# Side Chains at a Nanobody Interface with a DUF6883 Domain

The target is a DUF6883 domain-containing protein from Chloroflexota.

Target sequence: MRIIGEVVIPPDKLSRYLLVWRPKSDKSQFLAQAGFTTQNTTDLDRALRRLVIENDAIPDRRDEYGQFVQIEGLLTGPSATLHVVIVWIRPANDARFRFVTLKPAR

Starting nanobody, numbered sequentially along the chain: QVQLVESGGGLVQPGGSLRLSCAASRSLRGVLYVGWYRQAPGKERESVASHEIGEEPEYADSVKGRFTISRDNAKNTVYLQMNSLKPEDTAVYYCTTLGYLESPLSWGQGTQVTVSS

The two are predicted to dock like this:
């Protein structure tokens, strides 16, 4: 299916989770390969939103928090493109999909 | 925000075992990521174990085979089973979580583990 309408991407998930280095389960070094850093979080926000527009969402599990979907596609940054899977949730009480996390596609 | 309280630390002899607990203020089913970190005096905080939903648990090389992270959703608790403890495992241990809906990581207050004769 295609996600239609506005999605929610909490700014703190970009600036305080994805782009901050962690010794385990780190996303920041992967994202830095495409030029995403804490200095250009709006570039990452824009790239995530474009990926939603350009790709189909595949339904995943549903639980008490909502309906999960995955979007696999190309995340284009300032210096390179990454192949990713983006995880989104539509909460039970909201029509908008909310960004959960991303991971490298396999 | 998820509130976290660590417990189960203490004084133990080398080769001993402890199980740390991290009680969460809300359902762990809403938690994307759980982790255990430690900080010894004068050292930087380091990751010990972590588990992101949909992935295998990950461990620091220094603890692989000795430590196991787990969760109990019914009790809203994250565990760290620590076996074959060594003096170099002496540190304050912290639990962290990241929720599906919440943005920032949550941290507990820490629990002291001391391994000495």
């Amino acid at each position: 299916m295609r996600i239609i309408g506005e999605v929610v991407i909490p700014p703190d998930k970009l600036s305080r989770y994805l782009l901050v280095w962690r010794p385990k389960s780190d996303k920041s070094q992967f994202l830095a390969q495409a030029g995403f850093t804490t200095q250009n979080t709006t570039d990452l926000d824009r790239a995530l939103r474009r990926l939603v527009i350009e790709n189909d969402a595949i339904p995943d599990r549903r639980d008490e928090y909502g309906q999960f979907v995955q979007i696999e596609g190309l995340l284009t940054g300032p210096s390179a493109t990454l192949h990713v899977v983006i995880v989104w949730i539509r909460p039970a009480n909201d029509a908008r999909f909310r960004f959960v996390t991303l991971k490298p596609a396999r | 925000q998820v509130q976290l309280v660590e417990s189960g630390g203490g004084l133990v002899q080398p080769g001993g075992s402890l199980r740390l607990s991290c009680a969460a203020s809300r359902s762990l089913r809403g938690v994307l990521y759980v982790g255990w970190y430690r900080q010894a005096p004068g050292k930087e905080r380091e990751s010990v174990a972590s588990h992101e939903i949909g992935e295998e648990p990950e461990y620091a090389d220094s603890v692989k085979g000795r430590f196991t992270i787990s969760r109990d959703n019914a009790k809203n608790t994250v565990y760290l089973q620590m076996n074959s403890l060594k003096p170099e495992d002496t540190a304050v241990y912290y639990c962290t979580t990241l929720g599906y809906l919440e943005s920032p990581l949550s941290w507990g207050q820490g629990t002291q583990v001391t391994v000495s004769s």

Every structure and effect here is predicted by computer, and none is measured.

## CDR3 against strand and helix

Problem: Binder Tyr100, in CDR3, packs against target Phe68 and Val100 and hydrogen-bonds to Arg61 and, through its backbone, Lys13. Does Y100Q hurt predicted binding compared with the reference, the best design so far?

Solution: Yes, it is predicted to hurt. No reliable pose emerges, probably because glutamine can hydrogen-bond but has no ring to cover that nonpolar patch.

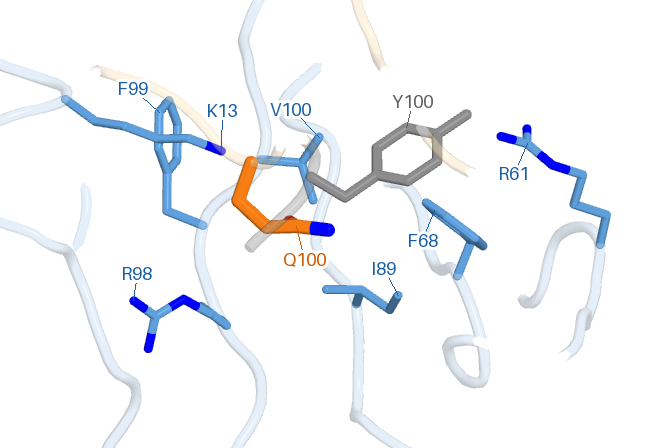
Y100Q overlaid on the reference pose near target Arg61, Phe68 and Val100, with the old side chain gray, the new one orange and target residues blue. Here and below, any dashes link polar atoms that lie close in one sampled model; some don't hold up in repeat predictions, and the text doesn't count them.

Problem: What's the likely effect of Y100H, which puts a different ring against target Phe68 and Val100?

Solution: A predicted loss in binding, with the pose uncertain. Histidine is smaller and more polar, and may be unable to span both the patch and Arg61.

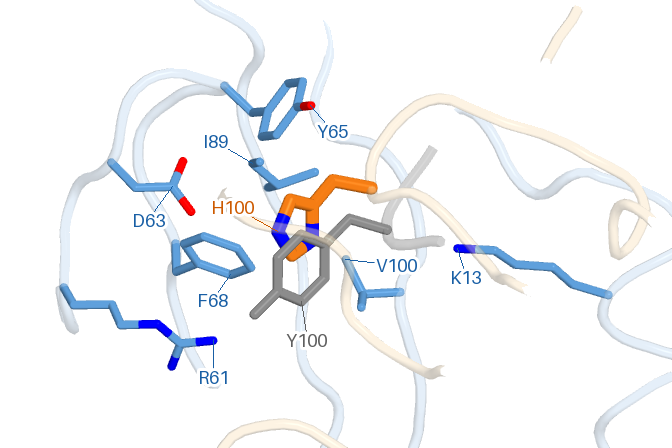
Y100H near target Arg61, Phe68 and Val100.

Problem: Binder Leu98, also in CDR3, rests on Tyr17 in a target helix. Which direction does predicted affinity move with L98I?

Solution: It stays about level. Isoleucine, similarly sized and nonpolar, keeps that contact. Binder Glu52 gains a hydrogen bond to target Tyr17 and binder Tyr100 meets target Tyr65, without clear benefit, so the reference stands.

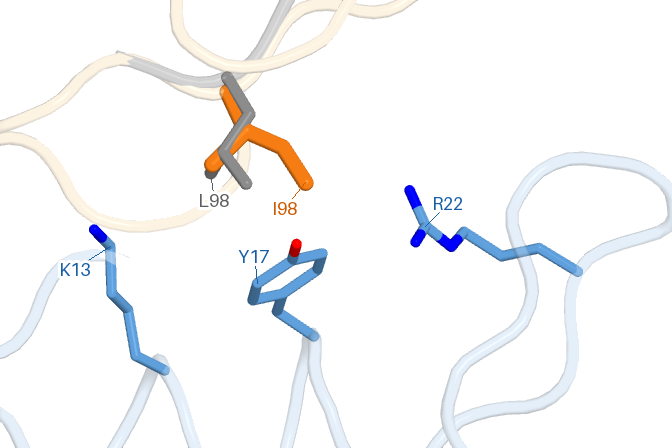
L98I beside target Lys13, Tyr17 and Arg22.

## CDR1 and the surface around target Tyr17

Problem: Binder Tyr33, in CDR1, only grazes target Arg22 and Ser25. Does Y33D hurt predicted binding?

Solution: Yes, the prediction worsens, and the binder cannot be placed with confidence. Such faint contacts don't explain the loss.

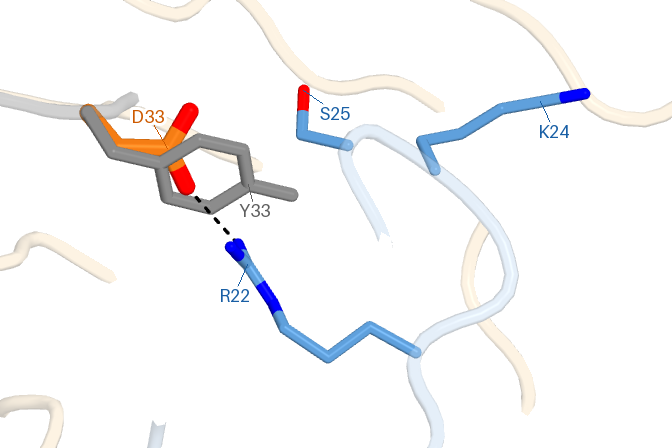
Y33D near target Arg22, Lys24 and Ser25.

Problem: What's the likely effect of Y33G, which removes that same side chain from beside target Arg22 and Ser25?

Solution: Binding is predicted to weaken, again without a dependable pose. Since both aspartate and glycine fare worse, the ring may support the binder's own loops.

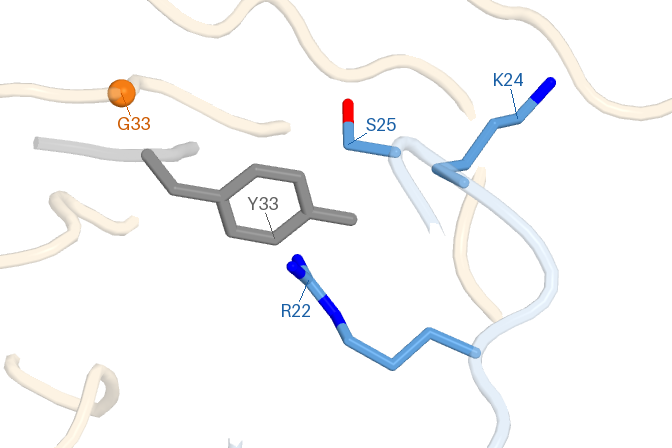
Y33G near target Arg22, Lys24 and Ser25.

Problem: Which way does predicted affinity move when L98R replaces the binder leucine lying against target Tyr17?

Solution: Downward, and the pose is unresolved. This site accepts leucine or isoleucine, so a long, charged side chain probably fits poorly, especially near target Lys13 and Arg22.

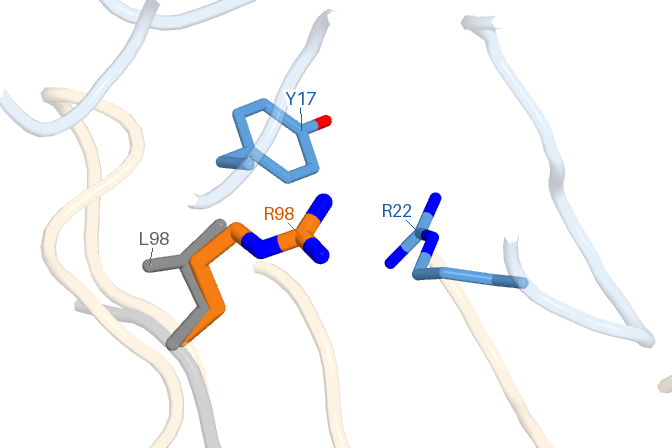
L98R overlaid on the reference pose by target Tyr17 and Arg22.

Problem: Binder Arg29, in CDR1, brushes the target's Asp63, Glu64 and Tyr65. Does R29K hurt predicted binding?

Solution: No, predicted binding is essentially unchanged, and the reference stays. Lysine keeps the positive charge and light contact with Glu64 and Tyr65, which seems sufficient at this edge.

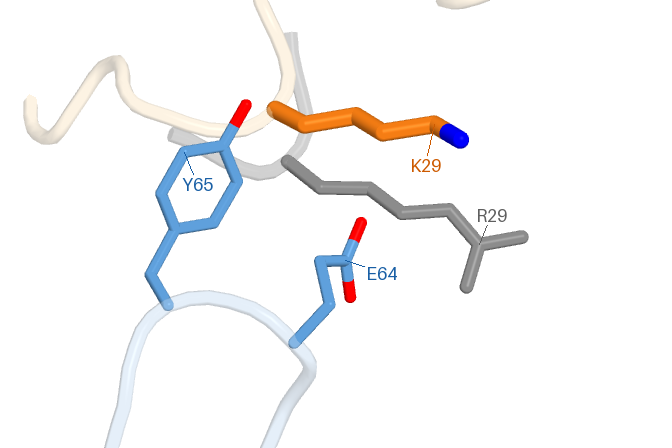
R29K beside target Glu64 and Tyr65.

Problem: Binder Leu32, in CDR1, sits against Val100 and Thr101 on a target strand. What's the likely effect of L32P?

Solution: A loss in binding is expected, with no trustworthy pose. Proline has less reach and constrains the backbone, so it may both spoil the packing and distort the loop.

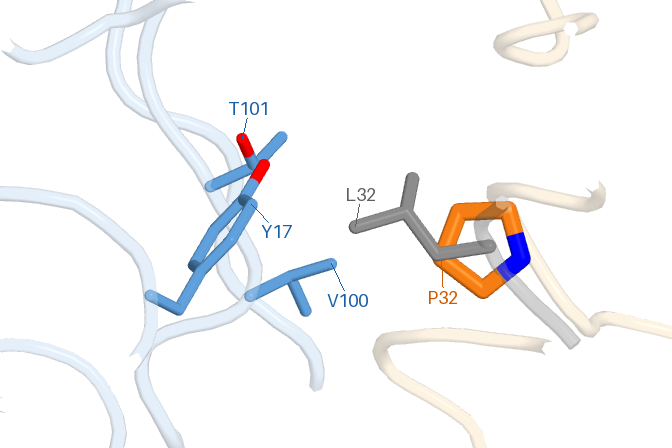
L32P overlaid on the reference pose near target Tyr17, Val100 and Thr101.

## CDR2 and CDR3 among the target's basic residues

Problem: Binder Tyr100 bonds to positively charged target Arg61 while covering Phe68 and Val100. Where does predicted affinity go with Y100E?

Solution: Downward, with no convincing placement. Glutamate could in principle pair with arginine, but that apparently cannot replace the ring's packing.

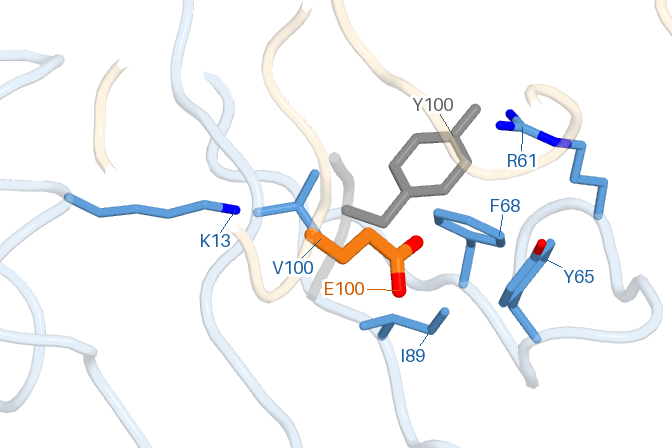
Y100E overlaid on the reference pose near target Arg61, Phe68 and Val100.

Problem: Binder Glu52, in CDR2, forms a salt bridge with target Lys27. Does E52Y hurt predicted binding?

Solution: Yes, predicted binding falls, and the pose is doubtful. Tyrosine adds bulk and removes the negative charge, and either change could be responsible.

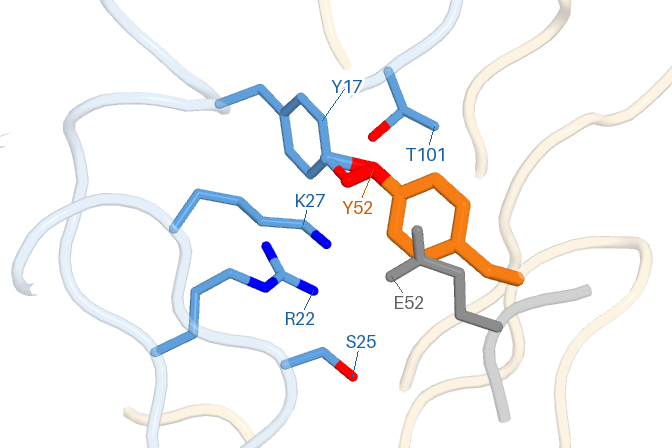
E52Y near target Tyr17, Ser25 and Lys27.

Problem: What's the likely effect of E52L, which offers target Lys27 a nonpolar side chain closer to glutamate's size?

Solution: A drop in computed binding, with no settled pose. Bulk alone therefore seems an inadequate explanation at this position, and the missing carboxylate is the common factor.

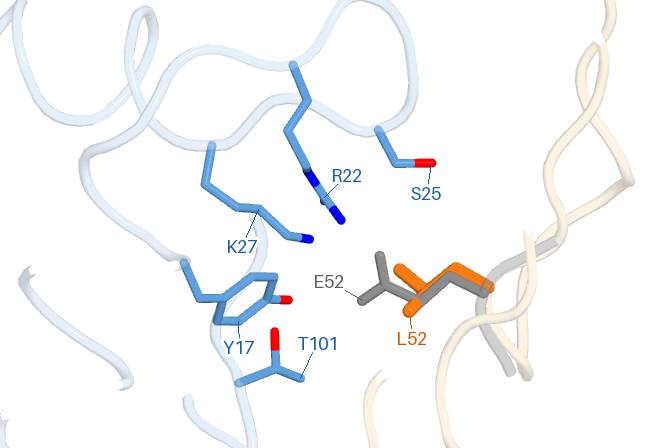
E52L overlaid on the reference pose near target Tyr17, Ser25 and Lys27.

Problem: Y100A trims the binder ring that lies on target Phe68 and Val100 to a methyl group. Which direction does predicted affinity move?

Solution: Down, and the complex is uncertain. Every replacement tried here keeps the backbone groups available to target Lys13, which suggests that the tyrosine side chain itself anchors the binder.

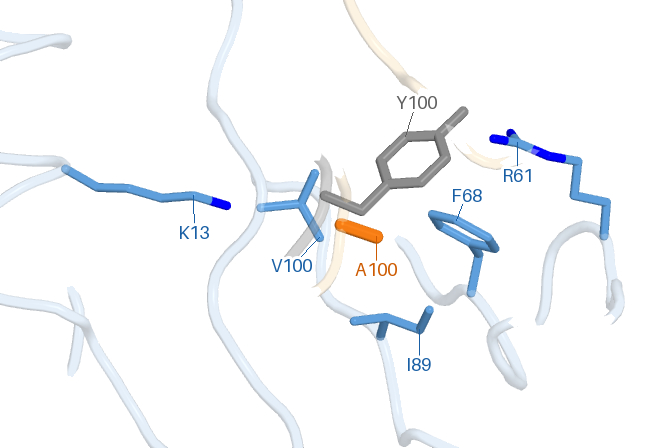
Y100A near target Lys13, Arg61, Phe68 and Val100.

Problem: Does E52K, reversing the charge of the binder residue paired with target Lys27, hurt predicted binding?

Solution: Yes, according to the prediction, which finds no reliable pose. Like tyrosine and leucine, lysine cannot make the salt bridge, and it may add repulsion.

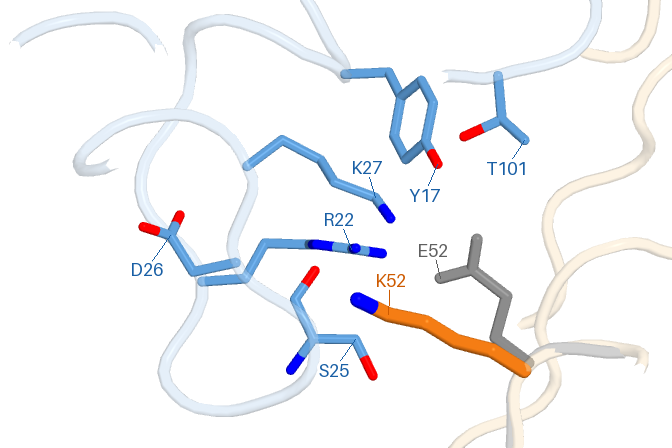
E52K overlaid on the reference pose near target Arg22, Asp26 and Lys27.

Problem: Binder Ile53, in CDR2, makes only glancing contact with target Arg61. What's the likely effect of I53L?

Solution: No real change in binding is predicted, so the reference is kept. Leucine touches Arg61 just as lightly, and branching probably matters little in so loose a fit.

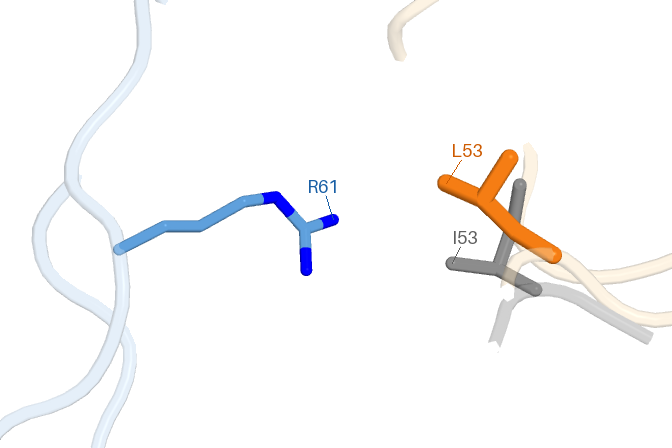
I53L beside target Arg61.

Problem: Binder Leu101, in CDR3, hydrogen-bonds through its backbone to target Arg98. Which way does predicted affinity move with L101K?

Solution: Downward, leaving the placement in doubt. Lysine could still make a backbone bond, so the likelier trouble is its charge beside target Arg98 and nonpolar Ile89 and Pro91.

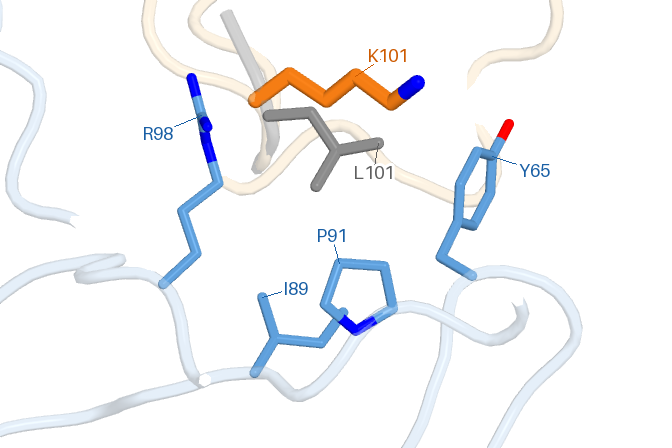
L101K overlaid on the reference pose near target Ile89, Pro91 and Arg98.

## Around target Asp12 and the Arg22–Lys27 stretch

Problem: Binder Ser103, in CDR3, packs against target Asp12. Does S103G hurt predicted binding?

Solution: No, it is predicted to help, and this candidate becomes the reference. Glycine only skims target Pro10, Asp12 and Lys13, and binder Glu55 loses its salt bridge to target Lys103. The contacts don't explain the gain, though glycine may let the loop settle more comfortably.

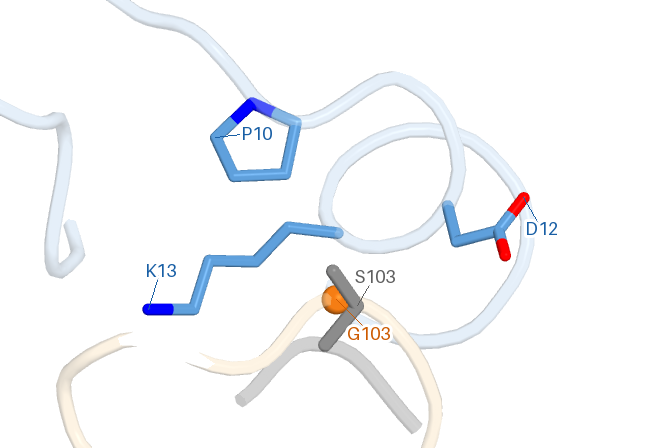
S103G near target Pro10, Asp12 and Lys13.

Problem: In this reference, binder Glu58 of CDR2 has only slight contact with target Lys24 and Ser25. What's the likely effect of adding E58Y?

Solution: A predicted gain in binding, and the substitution is carried forward. Tyrosine packs against Lys24, while binder Glu55 picks up a hydrogen bond to Ser25. Lysine's long hydrocarbon stem plausibly makes a good resting place for a ring.

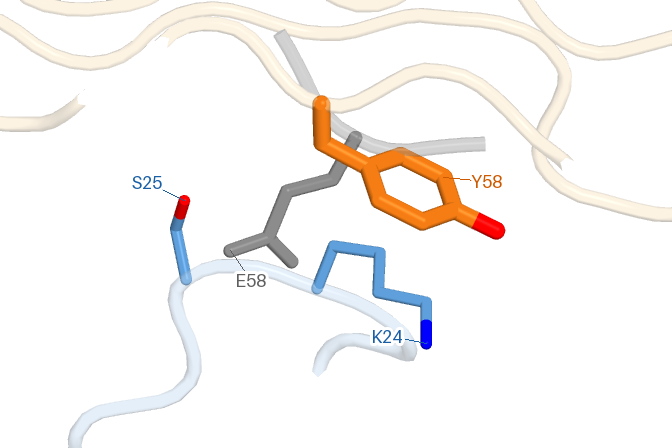
E58Y beside target Lys24 and Ser25.

Problem: Binder Glu55, in CDR2, now hydrogen-bonds to target Ser25 and forms a salt bridge with Lys27. Which direction does predicted affinity move with E55Y?

Solution: Upward, making this candidate the reference. Tyrosine lies against Ser25 and hydrogen-bonds to Lys27. The added packing may outweigh the lost charge, particularly with binder Glu52 still available to pair with that lysine.

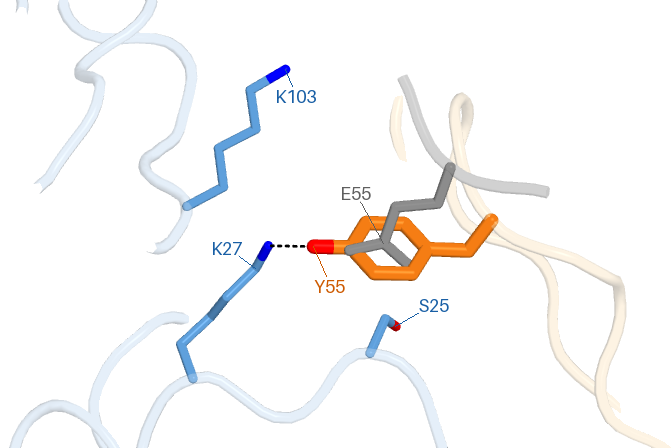
E55Y near target Ser25, Lys27 and Lys103.

Problem: Binder Leu105, in CDR3, scarcely reaches target Arg16. Does L105F hurt predicted binding?

Solution: No, the prediction improves, and the substitution is kept. Phenylalanine packs against target Tyr17 and Arg22, probably because a broad ring suits both an aromatic neighbor and arginine's flat, charged end.

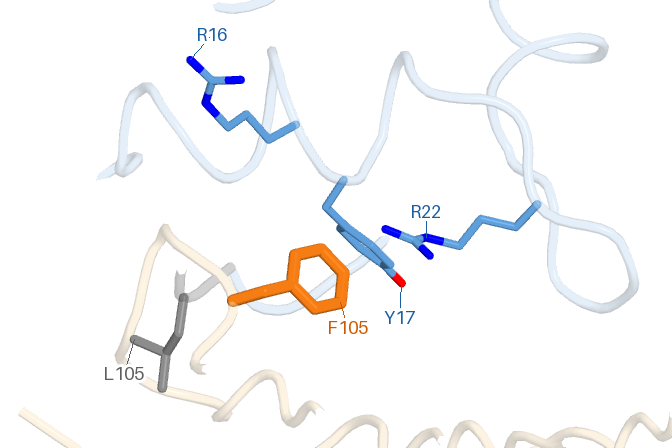
L105F near target Arg16, Tyr17 and Arg22.

## The whole interface

The best design carries E55Y/E58Y/S103G/L105F. It is predicted to bind far better than the starting nanobody, with a confidently modelled interface.

Final sequence: QVQLVESGGGLVQPGGSLRLSCAASRSLRGVLYVGWYRQAPGKERESVASHEIGYEPYYADSVKGRFTISRDNAKNTVYLQMNSLKPEDTAVYYCTTLGYLEGPFSWGQGTQVTVSS

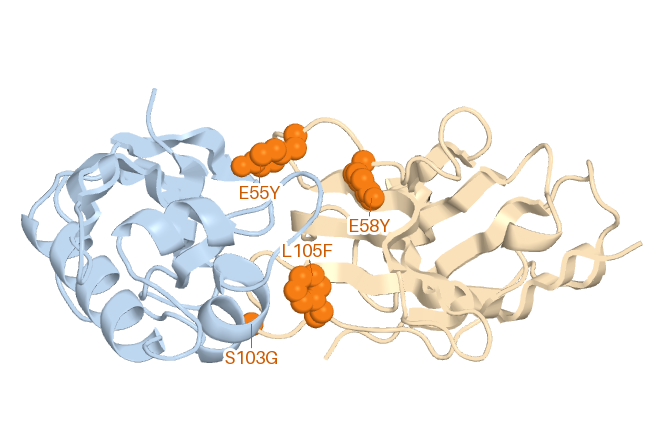
The final complex, with the target pale blue, the binder pale orange and side chains that differ from the start as orange spheres.

The predictions favor a core built on binder Tyr100, which covers target Phe68 and Val100 and bonds to Arg61, and binder Glu52, which pairs with target Lys27 and bonds to Tyr17 and Ser25. Around them, nonpolar side chains are preferred: leucine at binder 32 and leucine or isoleucine at 98 against target Tyr17, and leucine at 101 against target Ile89, Pro91 and Arg98.

They also favor glycine at binder 103, tyrosines at 55 and 58 along target Pro23 to Lys27, and phenylalanine at 105 against target Tyr17 and Arg22. Conservative substitutions appear tolerated at binder 29 and 53. The predictions argue against replacing binder Tyr100 or Tyr33, removing the acid at 52, placing proline at 32, or adding positive charge at 98 or 101.